A surface of tyrosine rings, glycine-rich loops and scattered charges poses a mixed problem of recognition. Rings offer area to cover, exposed backbone offers hydrogen bonds, and charged groups need compensation for any water they lose. The site considered here belongs to a DUF3304 domain-containing protein from Duganella, and its partner is an 80-residue minibinder.

Target sequence: MKPNFHLFFTIFLSLMVGCQSPNIQAQADDQAMARIGILNHTGNYIYSASIDGAGGAGMARWGASGPDVCCAYIPRAWHPGIKVLVRWDMPVEIEHIVKEKVVEIEEYDRPGDVYLNFFPNDEVRVVVSVNGPRNPDFPIRHAGKPKDSISSK

Starting binder: DDDVKSDDEENMSPEQKEVFKIVKKELTKILKAQGKKATQIELLLLASDDKGLSTWKVFAEYEDGGDEKNFNFEIQYLAN

A model of the two together, with the target as the first chain:
Amino acid sequence: MKPNFHLFFTIFLSLMVGCQSPNIQAQADDQAMARIGILNHTGNYIYSASIDGAGGAGMARWGASGPDVCCAYIPRAWHPGIKVLVRWDMPVEIEHIVKEKVVEIEEYDRPGDVYLNFFPNDEVRVVVSVNGPRNPDFPIRHAGKPKDSISSK
Amino acid sequence: DDDVKSDDEENMSPEQKEVFKIVKKELTKILKAQGKKATQIELLLLASDDKGLSTWKVFAEYEDGGDEKNFNFEIQYLAN
């Protein structure tokens, strides 16, 4: 008897929400395309997270990923006041709790990938980096799961 | 192959344990065929009904030549 393996694939993540096309005439020649990474500095699951409607990947508790989802668009040159809408879903059991926040993109010296950083108490930081989260030059340290909860001593 | 971890391992429901067992087996096999080593799997229940159908989001971590990588996807499980 074959193992009863019912891995069915992902359901689409709706593209309909992003159809608020903000004026087709907007030529994005002052913007750069960025992939989207997620760092979860909390003990809560992130079912999905997006920046200005782009993204939709999730992240396990205390997890981090490189930038594997396309595409956000950011100015090639940073200036103060660049704001993005971050929307995320942190379920409690099966109840989806969707939150959103307008967040300023922290200063960057050149285009790179965008990383959404989620902290306790709904704190959100958005950084841009050419380096991944494990690189010493990454702007935000990711400590991972607190070690005192699971020790191998 | 049996060293894949879950942070919720002590608190899994019976159904979650069964789903974890199946996902661990199949995902480890798939990743190993690609030269990759699964290291952690986490499950988040998204929905269930009274007919035994449940939907889960799977968060997987693996090593690929010493690099740790993550991906996630959804599955349905029918308990019968």

All structures and changes in binding are computed predictions, and none is a laboratory measurement. Initially, three binder strands face the target around its Tyr45, Tyr47 and the loop from Gly58 to Ala64. Each design mutates the parent sequence, meaning the best binder so far, and only an improvement replaces that parent.

Versus the parent sequence, Lys25 to Ile with Ile75 to Gln is predicted to bind about equally well. Helix position 25 makes no steady target contact with either side chain. In a shifted pose, Gln75 on the third strand gains a hydrogen bond to the backbone of target Phe8 and rests against Phe9, but these new contacts bring no evident benefit.

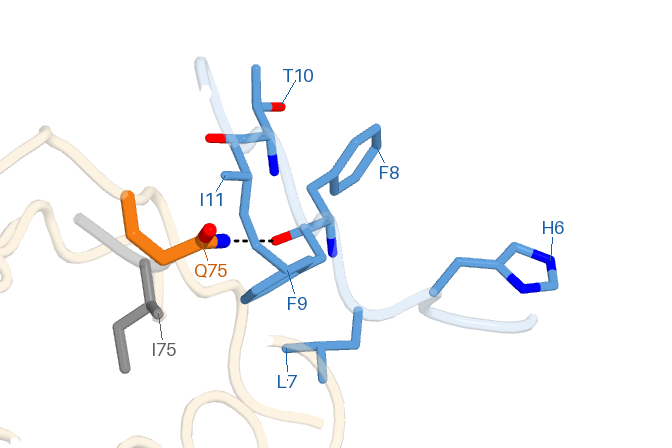
Ile75 to Gln near target Phe8 and Phe9, with the old side chain gray, the new one orange and target residues blue. Dashes in these pictures mark polar contacts in a single prediction; only those that persist from model to model count as bonds in the text.

In models of the complex, the variant with Leu46 to Pro and Lys57 to Arg binds less favorably than the parent. Both original residues lie against target Tyr47, and Lys57 also hydrogen-bonds to its backbone. The variant cannot be placed reliably. Proline lacks an amide hydrogen and may disturb the first strand, although the arginine could also contribute.

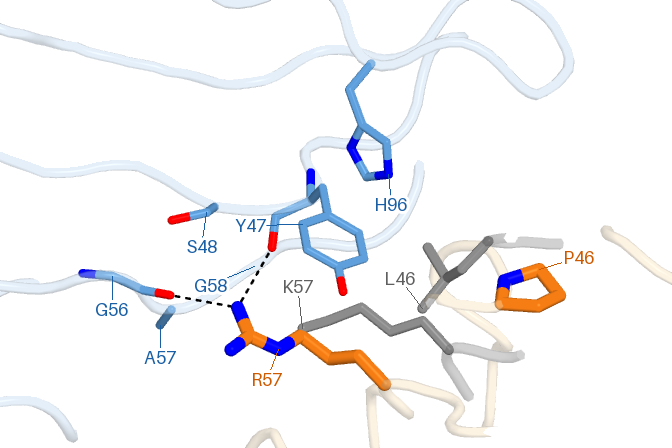
Leu46 to Pro and Lys57 to Arg near target Tyr47, Ser48 and His96.

A binder with Trp56 to Tyr, Lys57 to His, Asp67 to Glu and Glu74 to Asp is a predicted match for the parent. The pose shifts, and His57 still meets target Tyr47 but loses the backbone hydrogen bond. Glu74 also hydrogen-bonds to that tyrosine, whereas the shorter Asp74 only grazes it. Tyr56 and Glu67 make no steady contact. The contacts do not explain why these losses are tolerated.

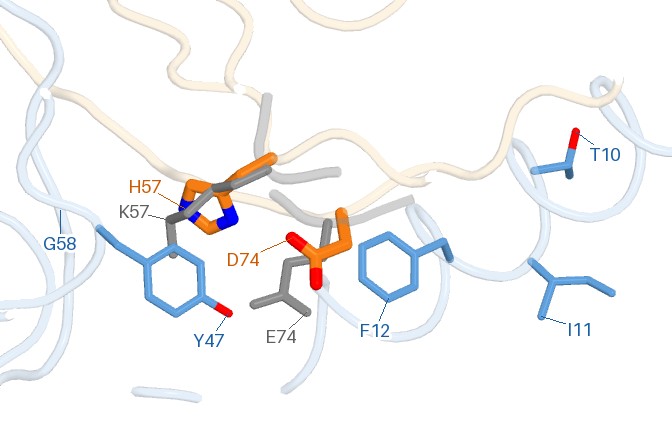
Glu74 to Asp and Lys57 to His near target Tyr47, Gly58 and Phe12.

Assessed with Asp7 to Tyr and Glu68 to Asp, the binder far outperforms the parent in the prediction. Loop position 7 gives up a salt bridge to target Lys145, but its new ring lies against both that lysine and Trp62. On the third strand, Asp68 adds a salt bridge to the existing contact with target Arg134. Aromatic packing and charge pairing may both help in the shifted pose, and both mutations enter the parent sequence.

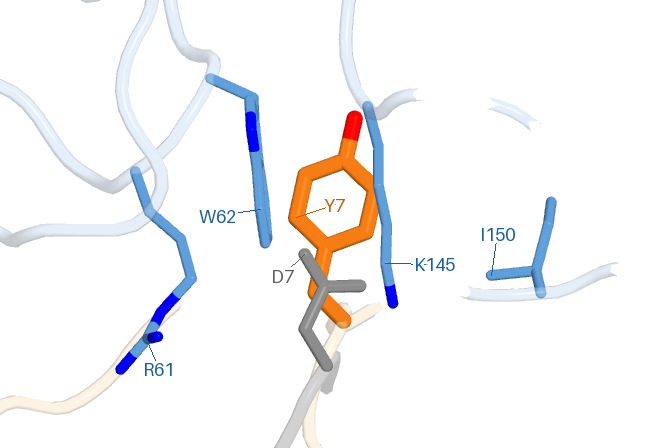
Asp7 to Tyr near target Arg61, Trp62 and Lys145.

With Asn11 to Glu, the binder is expected to hold the target about as firmly. Neither side chain at this loop position engages the target steadily. Elsewhere, binder Asn72 and Glu74 lose their packing against target Gly58 and Tyr47, at no apparent cost.

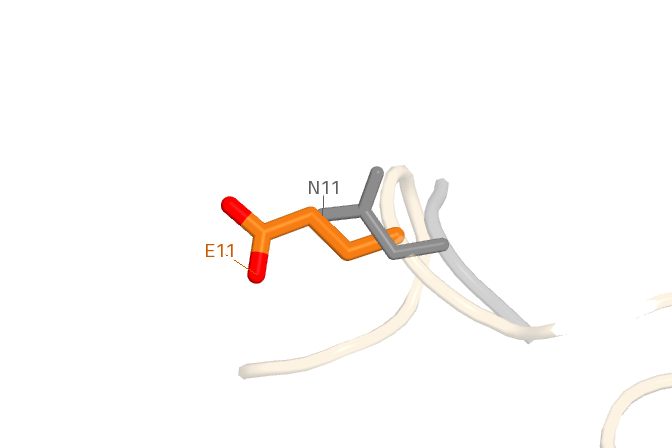
Asn11 to Glu, with no target residue close enough to be drawn.

The Asp68 to Glu mutation reduces predicted affinity. The salt bridge to target Arg134 survives, but packing against it is lost, and as the pose shifts, binder Asn70 and Asn72 stop packing against target Met59 and Gly58. This reversal isolates position 68. Since the charge is unchanged, the shorter reach of aspartate probably matters.

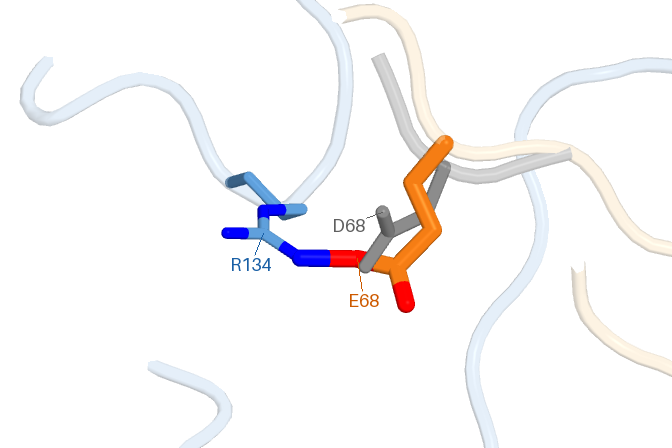
Asp68 to Glu near target Arg134, with the old binder laid onto the new pose.

Versus the parent sequence, Asp68 to Glu with Glu74 to Asp is predicted to bind far worse. The original acids engage target Arg134 and Tyr47, and no dependable pose emerges after the exchange. The loss exceeds that from Glu68 alone, suggesting that shortening residue 74 is costly here, although an earlier combination tolerates it.

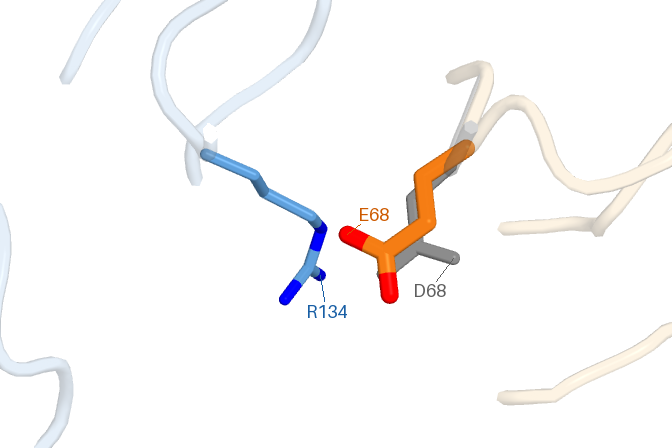
Asp68 to Glu near target Arg134, with the variant laid onto the earlier design's pose.

In the modelled complex, the Glu18 to Lys variant binds about as favorably as the parent. The pose moves, but this helix position has no steady target partner before or after, which may explain why reversing its charge matters little.

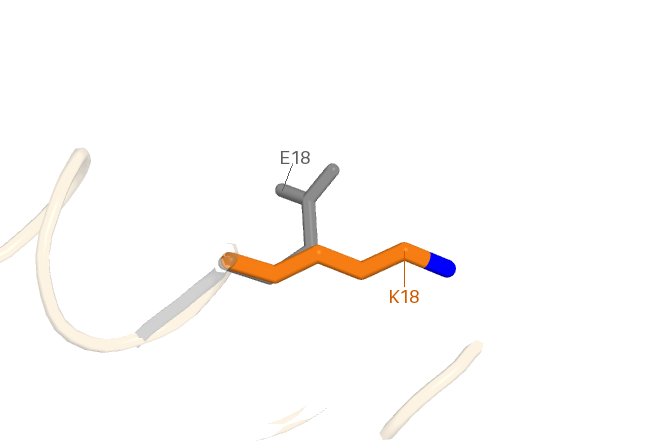
Glu18 to Lys, with the old binder laid onto the new pose and no target residue near enough to draw.

A binder with Glu42 to Leu, Leu43 to Phe, Leu45 to Met and Phe71 to Tyr is a far weaker predicted hit. In the parent, Glu42 lies against target Tyr45 and Ala60, and the Leu43 backbone hydrogen-bonds to that tyrosine, while Leu45 and Phe71 only brush the target. The variant's placement is uncertain. Disruption around Tyr45 is plausible, but no single mutation can be blamed.

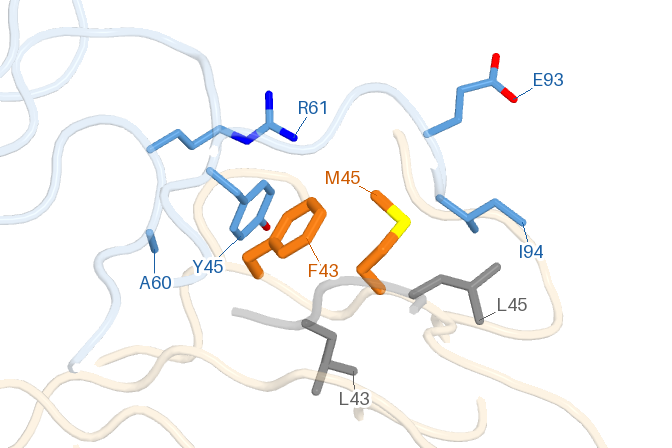
Leu45 to Met and Leu43 to Phe near target Tyr45, Glu93 and Ile94, with the variant laid onto the earlier design's pose.

Assessed with Lys69 to Asn and Asn72 to Thr, the modelled binder falls far short of the parent. Lys69 only skims target Ser65, whereas Asn72 sits against target Gly58 and hydrogen-bonds to its backbone. The shorter, branched threonine may fail to reach that backbone, but with two mutations and no trustworthy pose, this remains an inference.

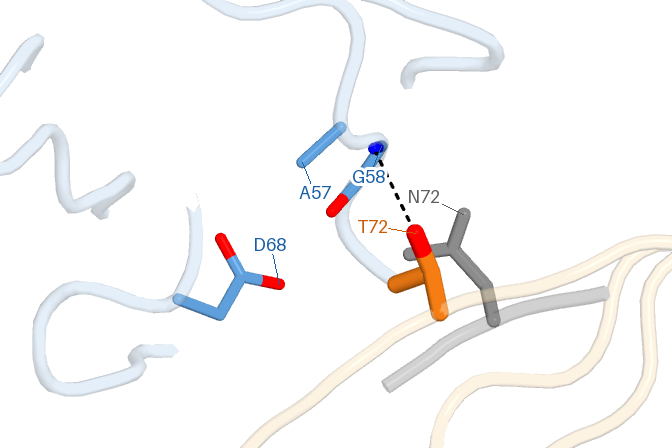
Asn72 to Thr near target Ala57, Gly58 and Asp68.

With Glu42 to Gln, Phe59 to Leu, Asp68 to Tyr and Glu74 to Ala, the binder is predicted to hold the target far less firmly. The design removes the ring spanning target Tyr45, Gly58, Met59 and Ala60, along with the acids that meet target Tyr45, Arg134 and Tyr47. No convincing complex results, and the individual costs cannot be separated.

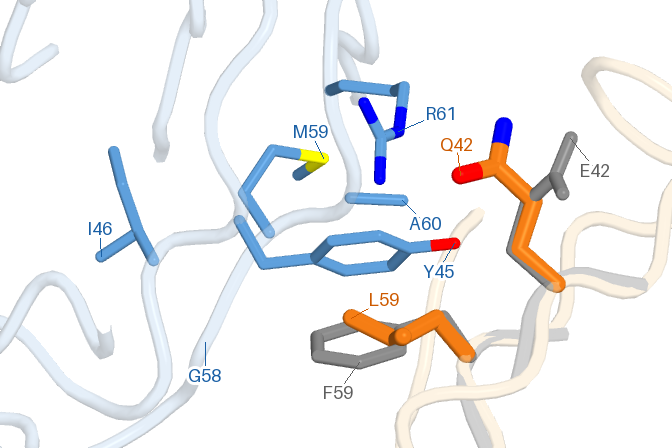
Phe59 to Leu and Glu42 to Gln near target Tyr45, Met59 and Ala60, with the variant laid onto the earlier design's pose.

The mutations Leu43 to Phe and Ala47 to Val greatly reduce computed affinity. Residue 43 keeps its backbone hydrogen bond to target Tyr45, while residue 47 loses a glancing contact with target Ile94. In the shifted pose, binder Glu74 no longer packs against target Tyr47, yet binder Glu63 gains a salt bridge to target Arg134, and binder Asp68 a backbone hydrogen bond to target Gly66. These contacts do not account for so large a loss.

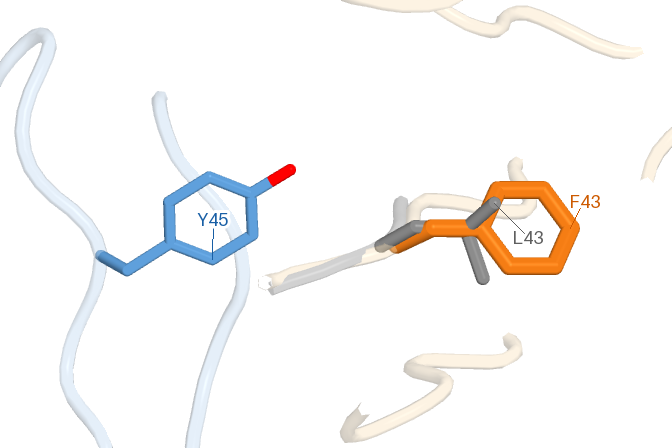
Leu43 to Phe near target Tyr45, with the old binder laid onto the new pose.

Versus the parent sequence, Leu44 to Trp is predicted to bind far worse. The leucine projects from the first strand onto target Tyr45, and this mutation alone leaves the binder without a reliable placement. The indole is probably too large for the space that leucine fills.

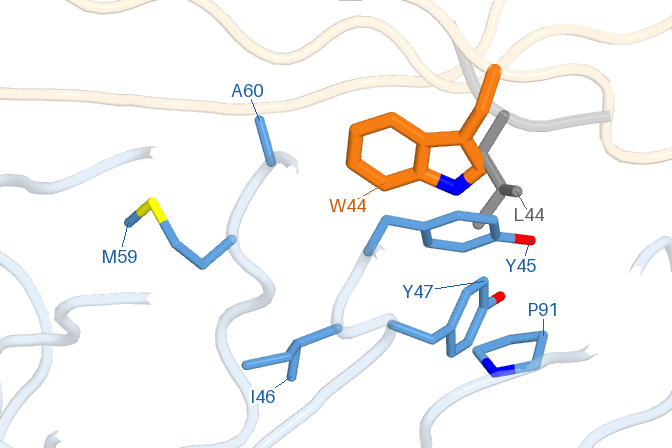
Leu44 to Trp near target Tyr45, Tyr47 and Pro91.

In models of the complex, the Glu61 to Phe variant binds more favorably than the parent. Glutamate on the second strand scarcely reaches target Ala64, whereas phenylalanine settles against target Met59 and Ala60. Covering these nonpolar residues appears to outweigh the packing that binder Asn70 and Asn72 lose as the pose adjusts. Phe61 is carried forward.

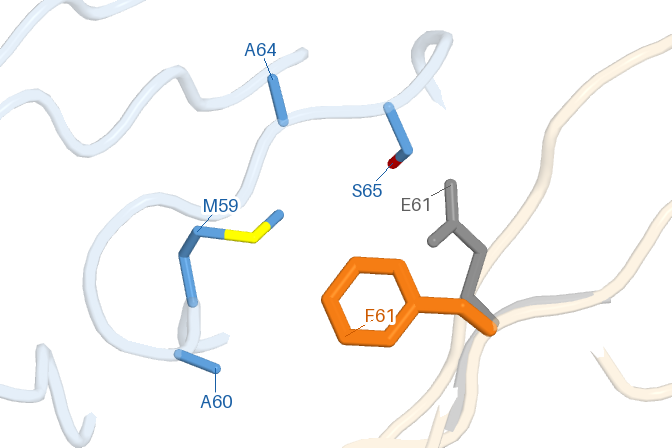
Glu61 to Phe near target Met59, Ala60 and Ala64, with the old binder laid onto the new pose.

A binder with Glu26 to Met and Leu43 to Gln is a predicted hit comparable to the parent. Helix position 26 stays out of steady contact, and binder Asp8 loses its hydrogen bond to target Tyr45. Residue 43 still bonds to that tyrosine through its backbone, which may be why a polar side chain is acceptable.

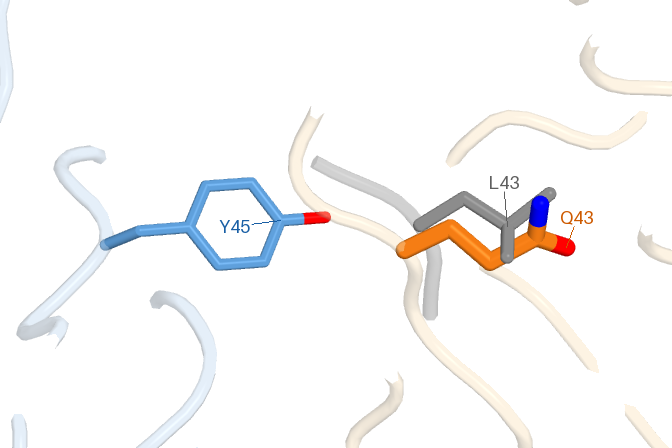
Leu43 to Gln near target Tyr45.

Assessed with Glu18 to Leu, Gln34 to Met, Lys36 to Ser and Glu74 to Leu, the binder underperforms the parent in the prediction. Only position 74 has a steady target partner in the parent, and leucine there loses the hydrogen bond and most of the contact with target Tyr47. Binder Asn70 also trades a hydrogen bond to target Ser65 for packing against Met59. Losing Glu74 is the likeliest cause, though it is not isolated.

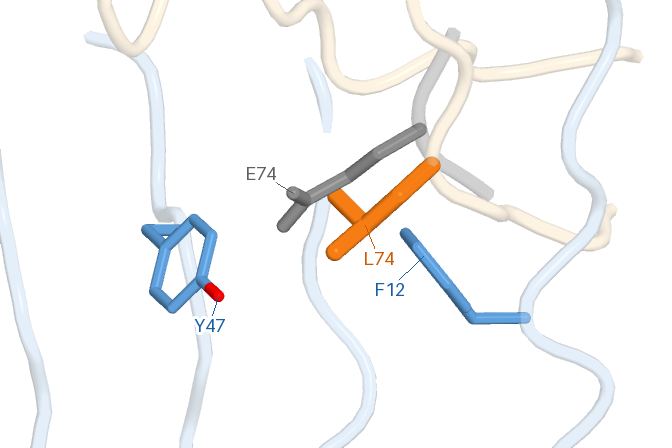
Glu74 to Leu near target Tyr47 and Phe12.

With Asn11 to Glu, Glu18 to Lys, Thr28 to Val and Gln40 to Arg, the binder is expected to hold the target more firmly. None of the original residues makes steady contact. Now Glu11 lies against target Lys153 in a salt bridge, and the long Arg40 side chain hydrogen-bonds to the backbone of target Arg61, while Lys18 and Val28 remain off the interface. Glu11 and Lys18 are each neutral in an earlier parent, so the gain may depend on the other mutations or on the combination. All four are retained.

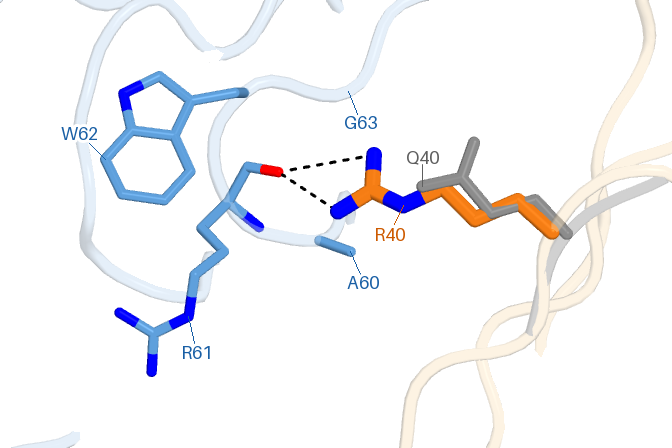
Gln40 to Arg near target Ala60, Arg61 and Trp62.

This last design is the best overall, with a confidently modelled interface and far better predicted binding than the start. It carries Tyr7, Glu11, Lys18, Val28, Arg40, Phe61 and Asp68.

Final binder: DDDVKSYDEEEMSPEQKKVFKIVKKELVKILKAQGKKATRIELLLLASDDKGLSTWKVFAFYEDGGDDKNFNFEIQYLAN

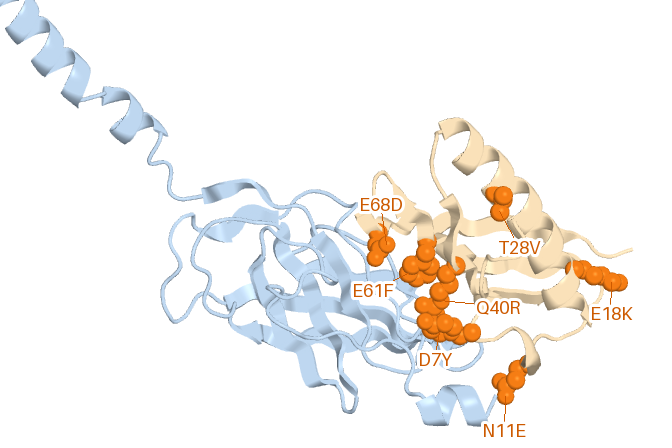
The final complex, with the target pale blue, the binder pale orange and side chains that differ from the start as orange spheres.

The predictions favor a binder that covers target Tyr45 and the neighboring loop with well-fitted side chains: Glu42 and a modestly sized Leu44 against the tyrosine, and aromatic Phe59 and Phe61 over target Met59 and Ala60. Binder Leu46, Lys57 and Glu74 supply packing and hydrogen bonds at target Tyr47, while the amides of Asn70 and Asn72 bond to target Ser65 and the Gly58 backbone. Around this center, the models prefer a short acid at binder position 68 for target Arg134. The favored combinations also place a ring at position 7 against target Trp62 and Lys145, acids at 8 and 11 beside target Arg61 and Lys153, and a long hydrogen-bond donor at 40.

The clearest choices to avoid are tryptophan at binder position 44 and glutamate at 68. Phenylalanine at 43, proline at 46, threonine at 72 and nonpolar residues at 74 are also suspect, although each is disfavored only in the company of other mutations.